Biochemist: What surface does the binder cover on this site-specific integrase from Bacillales?

Structural biologist: A mostly helical patch with one loop, where nonpolar side chains mix with histidines and glutamates. All structures and binding effects here are computed, not measured.

Biochemist: The target sequence is: MTKKDTSLREHVLFHLLIYTGARKGELLALTWDDIDFEAGFIRLWRTLFQTDGKHLFQMPKTRDSKRLISLDNKTLSLLKKWRISQKEEEFANRIISSANNLVFKIEDGTPLRLAYLNEKLNILIKKHNLHPITIHGIRHTHASLLFEAGANIKEVQERLGHADIQMTMNIYTHVTNTLKEQTASKFQKYIEL

The starting binder is: MKKKRSKEEKERDKITLFIILYILSPGKESKKSKEAAFNRIVKRYKGRLSKEDIEKLEKIVKQ

Modelled complex:
């Protein structure tokens, strides 16, 4: 994989992490069959697990962790660009497409390491002297921003998966204390129209 | 007791996310496109950005 493809891979990974709120293991387990470009959805249904130096794919224990997440057109375009870049690299190196069909993989077709995202995030934070945030903190922030954008608790729960209901409720409680100040004003504005 | 990020730290997490999106946007973006992204962040967080935050963002845009 060229330096240019590695840079684009990093862009796509962090873009998806931020725009979907997905867990890193869910994104690293993603296949192209999980993306419906026409309907604009991504399916999250399994997670990458690492044990004894091996990569394993684990299905969720509950049905509620398996979910569809809508994608905006900018995200879909970025994914199309990444898919083309992957195919061009495979063709240039005479690699036969692997049966695993992973969205994110190294040259031999195996998944990226779980620590990849953490390492790249720490490099970005150091390089640009950013306020520290963790991979999980990005997911927390995604939920907080969804509530600010007007999403209700059910919408956020469905997007993040029900396995993290406590995190969703904690964020919701924090945001709703702020939103209570606006409730009376919203009613007045609506009625006066 | 449980470890909890402060309200200020949570607000800075939002700013950090937008900066990461800006930094990682495709490398072919023009200077005008980067300035538009900067202006969106400043507008969205008007009154919640410190002078230090704005200076950090400006430095990143100039790179």
């Amino acid at each position: 994989m060229t330096k240019k493809d590695t840079s684009l891979r990093e862009h796509v990974l962090f873009h998806l992490l931020i725009y979907t709120g997905a867990r890193k293991g869910e994104l690293l387990a993603l296949t192209w069959d999980d993306i419906d470009f026409e309907a604009g959805f991504i399916r999250l249904w399994r997670t990458l697990f690492q044990t004894d130096g091996k990569h394993l794919f684990q299905m969720p224990k509950t049905r509620d962790s398996k979910r569809l997440i809508s994608l905006d057109n900018k995200t879909l375009s970025l994914l199309k660009k990444w898919r083309i870049s992957q195919k061009e690299e495979e063709f240039a190196n005479r690699i036969i497409s692997s049966a695993n069909n992973l969205v994110f993989k190294i040259e031999d077709g195996t998944p990226l390491r779980l620590a990849y995202l953490n390492e790249k995030l720490n490099i970005l934070i150091k390089k640009h002297n950013l306020h520290p945030i963790t991979i999980h903190g990005i997911r927390h922030t995604h939920a907080s921003l969804l509530f600010e954008a007007g999403a209700n608790i059910k919408e956020v729960q469905e997007r993040l998966g029900h396995a993290d209901i406590q995190m969703t409720m904690n964020i919701y409680t924090h945001v709703t204390n702020t939103l209570k100040e606006q409730t009376a004003s919203k009613f007045q504005k609506y009625i006066e129209l | 007791m449980k470890k909890k990020r402060s309200k200020e730290e949570k607000e800075r997490d939002k700013i950090t996310l937008f900066i990461i999106l800006y930094i990682l946007s495709p490398g072919k973006e023009s200077k005008k496109s980067k300035e538009a992204a900067f202006n969106r962040i400043v507008k969205r967080y008007k009154g919640r950005l410190s002078k230090e935050d704005i200076e950090k963002l400006e430095k990143i845009v100039k790179q």

Each design mutates the best binder so far, the parent. What do F18A and I60V do?

Structural biologist: They are predicted to be neutral, so the parent stays. Position 18 has no steady contact either way, and Val60 in helix 3 meets the target's His128 without evident benefit.

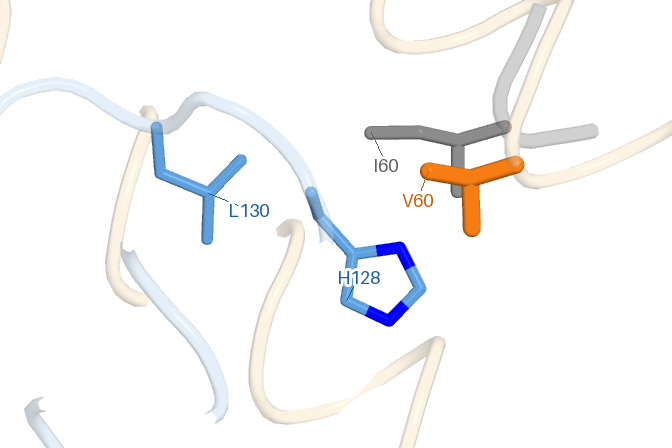
I60V near target His128 and Leu130, with the old side chain gray, the new orange and target residues blue. Throughout, dashed lines are the polar contacts of just the one model drawn; a bond that most other predictions lack is treated as absent in the text.

Biochemist: And L17I, L21F, I23V and L24G?

Structural biologist: Predicted affinity falls, and they are dropped. These helix 1 positions cover target Ile18, Tyr19, His128 and Phe14 in the parent. Glycine removes a side chain and may weaken the helix, but the new placement is too uncertain to assign blame.

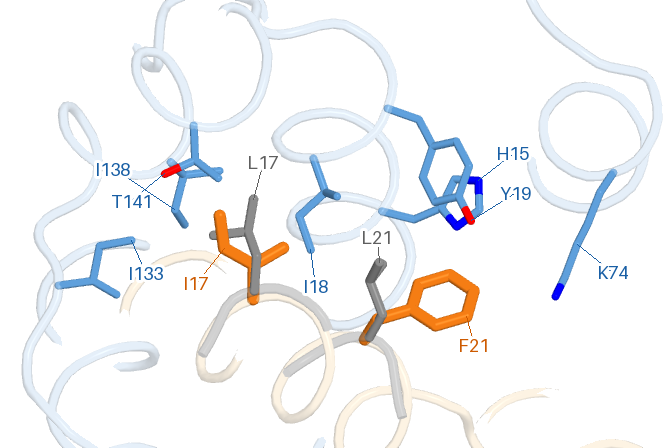
L17I and L21F beside target Ile18, Tyr19 and Ile138.

Biochemist: What about E9H with I20L?

Structural biologist: The score is essentially unchanged, and neither is kept. Position 9 still only grazes target His131. Leu20 settles against target Leu121, Leu124 and Leu130, which isoleucine hardly engages, yet no advantage follows.

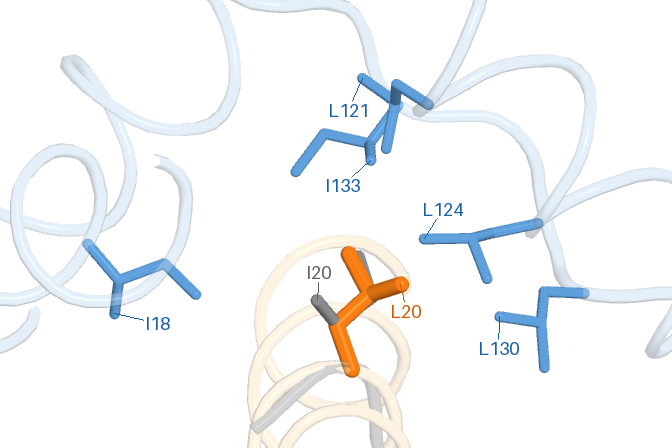
I20L among target Leu121, Leu124 and Leu130.

Biochemist: How do K10R and K14Q fare?

Structural biologist: This design is predicted to bind better and becomes the parent. In helix 1, Lys10 rests on target His140, whereas Arg10 hydrogen-bonds to Ser144 and His174 and lies against Val175. It also pairs with target Glu148, replacing Lys14's salt bridge, while Gln14 stays on Leu145. Arginine's broad, hydrogen-bonding tip plausibly helps, though neither mutation appears alone.

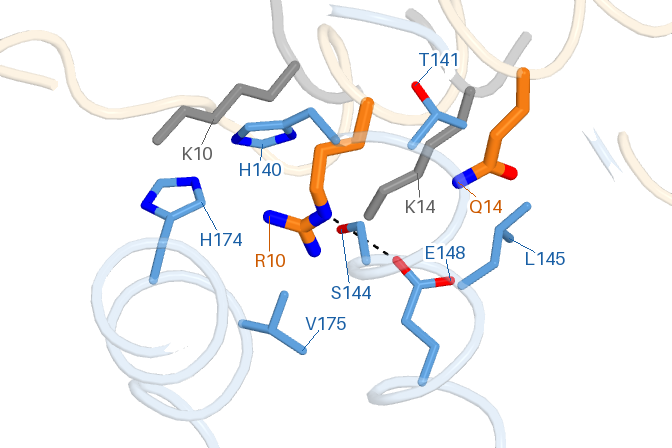
K10R and K14Q near target Ser144, Glu148 and His174.

Biochemist: Q14L, L17V and Q63F?

Structural biologist: They make a poorer predicted binder and are discarded. Leu14 adds target Thr141, but the shorter Val17 loses Ile133 and Ile138. Terminal residue 63 makes only glancing contact either way. Their separate effects are unresolved.

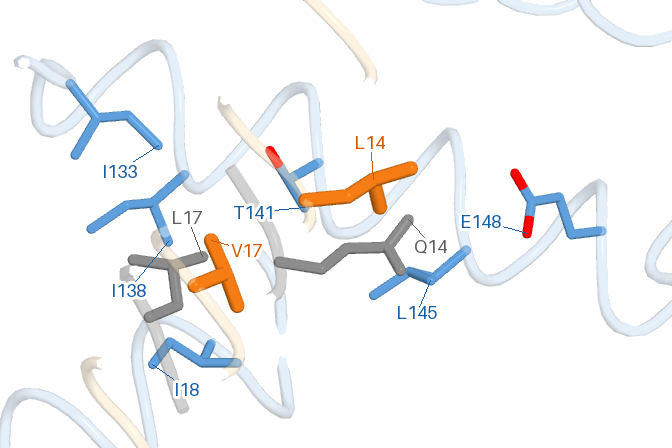
L17V and Q14L near target Ile138, Thr141 and Leu145.

Biochemist: What happens with F18E and R44Y?

Structural biologist: Predicted affinity falls sharply, so the parent stands. Phe18 and helix 2's Arg44 lose faint contacts, and Thr16 loses its hydrogen bond to the backbone of target His131. Removing a positive charge and adding a negative one near target Glu148 might hurt, but the contacts explain little.

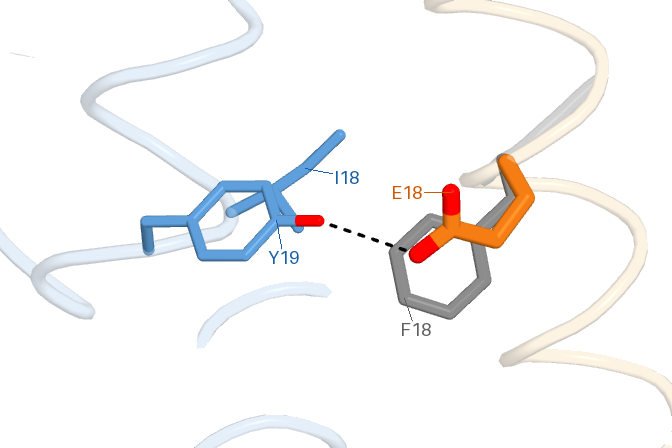
F18E beside target Ile18 and Tyr19.

Biochemist: And L17N with Q63R?

Structural biologist: The pair is predicted to be strongly deleterious and is rejected. Leu17 nestles among target Ile18, Ile133, Ile138 and Thr141; Asn17 retains only Ile18. The binder shifts, with Arg63 reaching target Glu148. A polar amide probably suits that greasy pocket poorly.

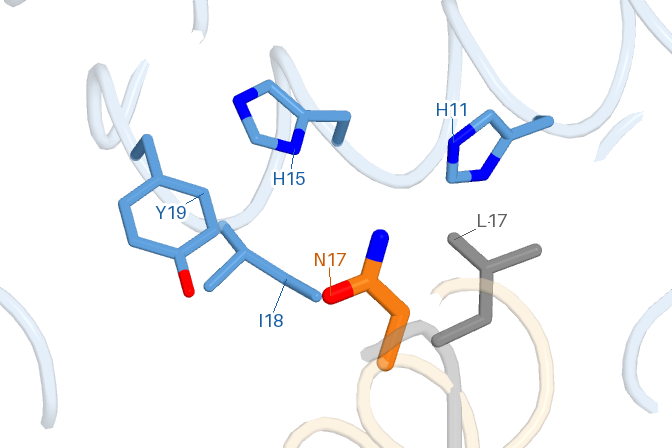
L17N near target His15, Ile18 and Tyr19, with the old binder laid onto the new pose.

Biochemist: F18Y and L21S?

Structural biologist: That design is inferior by the score and is set aside. Leu21 covers target Phe14, His15 and Ile18, while small, polar Ser21 merely brushes the surface. Tyr18 finds no steady partner. Lost nonpolar packing is a likely cause.

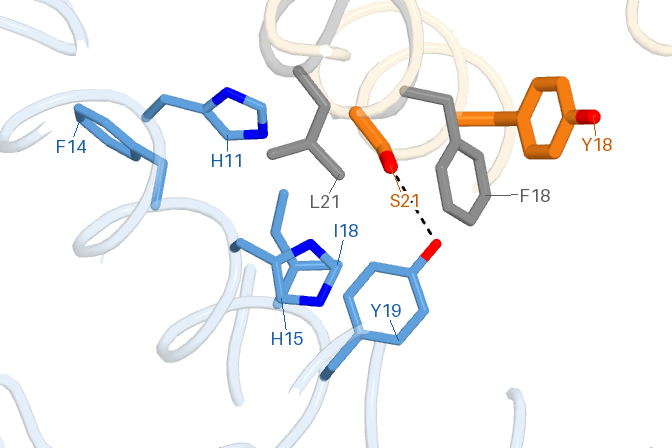
L21S and F18Y near target Phe14, His15 and Ile18.

Biochemist: What of D13L, L17V, I20V and R44W?

Structural biologist: They are predicted to bind much worse, and none is kept. Leucine cannot reproduce Asp13's hydrogen bond to target His131, and both valines trim the nonpolar face. With no reliable pose, these remain possible explanations.

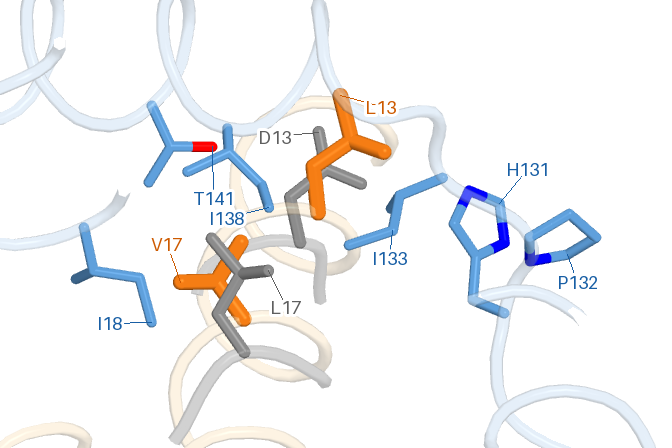
L17V and D13L near target His131, Ile133 and Ile138.

Biochemist: R10W, R12I, I20V and I23V?

Structural biologist: This is a far poorer predicted binder, so the parent remains. The mutations replace Arg10's polar network and alter side chains resting on target His131, Leu130 and His128. Where this design sits is uncertain.

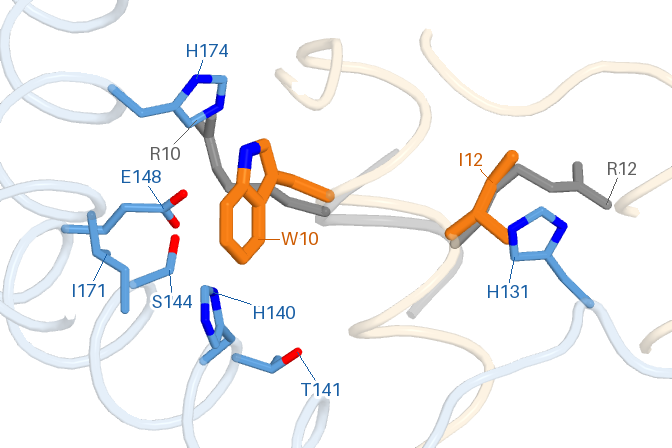
R10W and R12I near target His131, Glu148 and His174.

Biochemist: How about I19V and R44E?

Structural biologist: They are predicted to be deleterious and are dropped. Val19 still rests on target Leu130, while Glu44 loses arginine's faint touch on Leu145. Repulsion from target Glu148 is conceivable, but no contact demonstrates it.

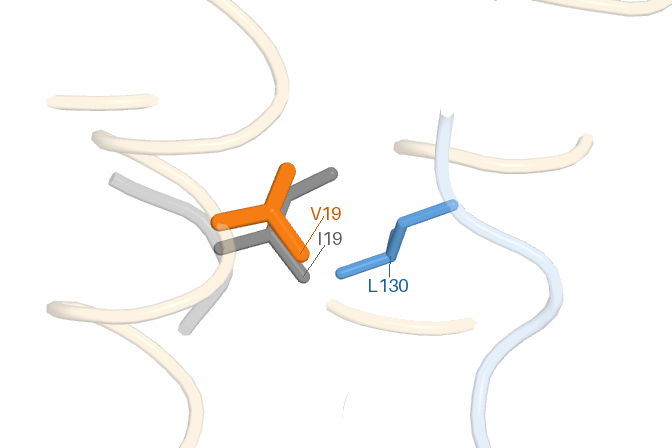
I19V beside target Leu130.

Biochemist: And K4I with K56L?

Structural biologist: Predicted affinity rises, and both carry forward. Residue 4, in the opening loop, lets go of target His174. In helix 3, Leu56 trades lysine's hydrogen bond to the backbone of target Asn129 for packing on His128. Phe18 also settles onto target Ile18 and Tyr19. Added nonpolar contact may account for the gain.

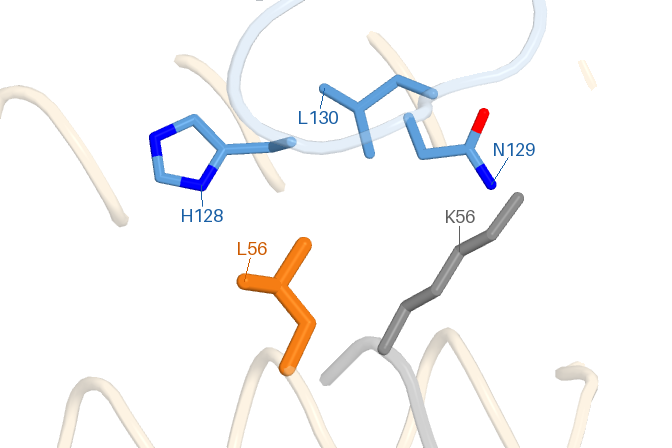
K56L beside target His128, Asn129 and Leu130.

Biochemist: R5L, L17V, K28F and K62N?

Structural biologist: The design is superior by the score and becomes the parent. Leu5 finds target His140, where arginine has no steady partner. Phe28 removes a positive charge near target Lys4, perhaps easing repulsion, and position 62 stays off the interface. Val17 loses target Ile133, and Arg10 loses its salt bridge. Since L17V also appears in poorer designs, valine looks tolerable here rather than demonstrably helpful.

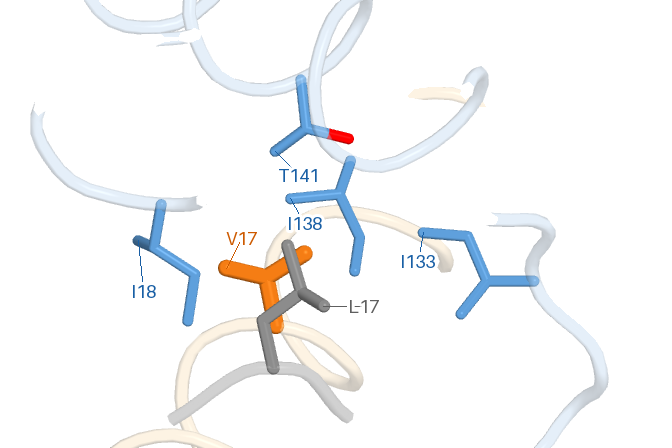
L17V among target Ile18, Ile133, Ile138 and Thr141.

Biochemist: What do I4K, R10E, T16L and I19L do?

Structural biologist: Predicted affinity falls steeply, and they are rejected. The binder adopts a different pose. Positions 4 and 10 leave target His174, and 16 and 19 largely release Leu130. Glutamate at 10 could be repelled by target Glu148, though the other mutations may contribute.

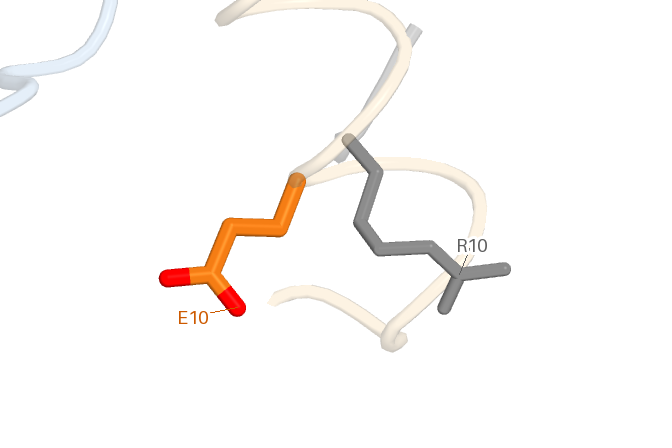
R10E, with the old binder laid onto the new pose and no target residue close enough to draw.

Biochemist: L5K, R12K and A37M?

Structural biologist: Together they are predicted to be beneficial, giving a new parent. Lys5 leaves target His140, Lys12 stays against His131, and Met37 in helix 2 has no steady partner. Thr16 regains its hydrogen bond to the target's His131 backbone, but other contacts disappear, so the cause is unclear.

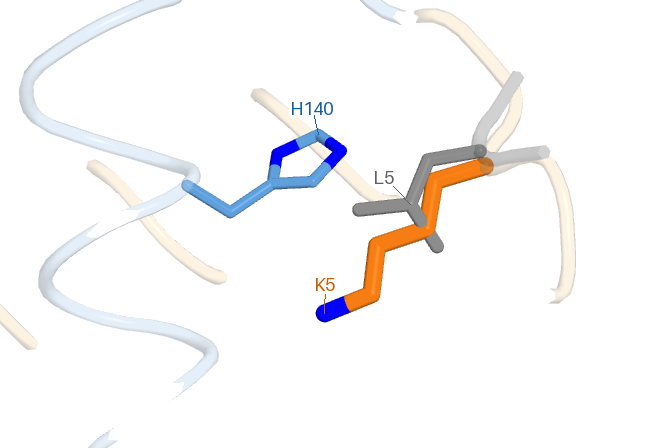
L5K near target His140.

Biochemist: And K3R, P26A, K32E and I60V?

Structural biologist: They are predicted to bind about as well, so the parent stays. Ala26 loses proline's loop contact with target His11, Val60 loses faint contacts, and positions 3 and 32 remain off the interface. Small gains elsewhere may compensate.

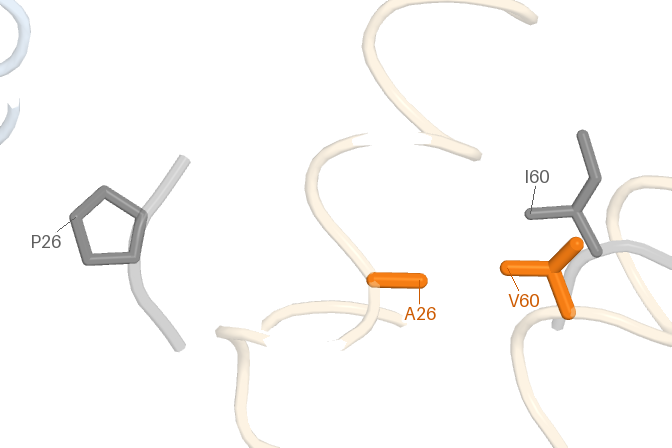
I60V and P26A, with the old binder laid onto the new pose and no target residue close enough to draw.

Biochemist: Which design is best overall?

Structural biologist: That last parent, predicted to bind far better than the start, with a confidently modelled interface. It carries K4I, R5K, K10R, R12K, K14Q, L17V, K28F, A37M, K56L and K62N.

Its sequence is: MKKIKSKEEREKDQITVFIILYILSPGFESKKSKEAMFNRIVKRYKGRLSKEDIELLEKIVNQ

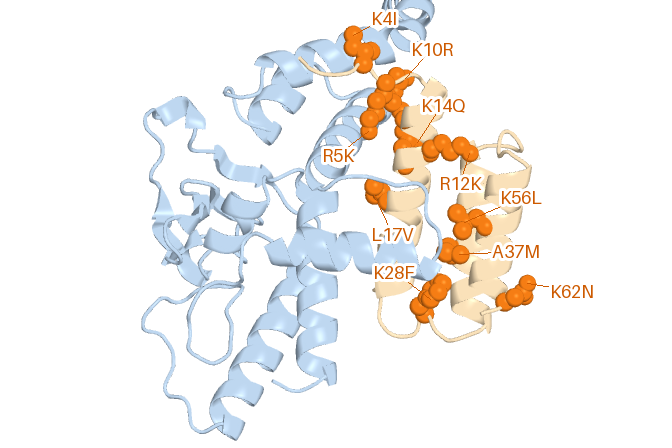
The final complex, with the target pale blue, the binder pale orange and side chains differing from the start as orange spheres.

Biochemist: What does this target want from a binder?

Structural biologist: The predictions favor a nonpolar face on helix 1: leucine or valine at 17 against target Ile18 and Thr141, Leu21 against Ile18 and Tyr19, and Leu24 against Phe14 and Leu124. Binder Ile19 and Leu56 cover target Leu130, and Ile23 meets His128.

Around that core, they favor Arg10 against target His174 and Val175, Thr16 hydrogen-bonding to the His131 backbone, and Gln14 and Arg44 partnering Glu148. They disfavor designs with polar residues at 17 or 21, glycine at 24, or glutamate at 10, 18 or 44. Because mutations come in groups, each single-position preference is an inference.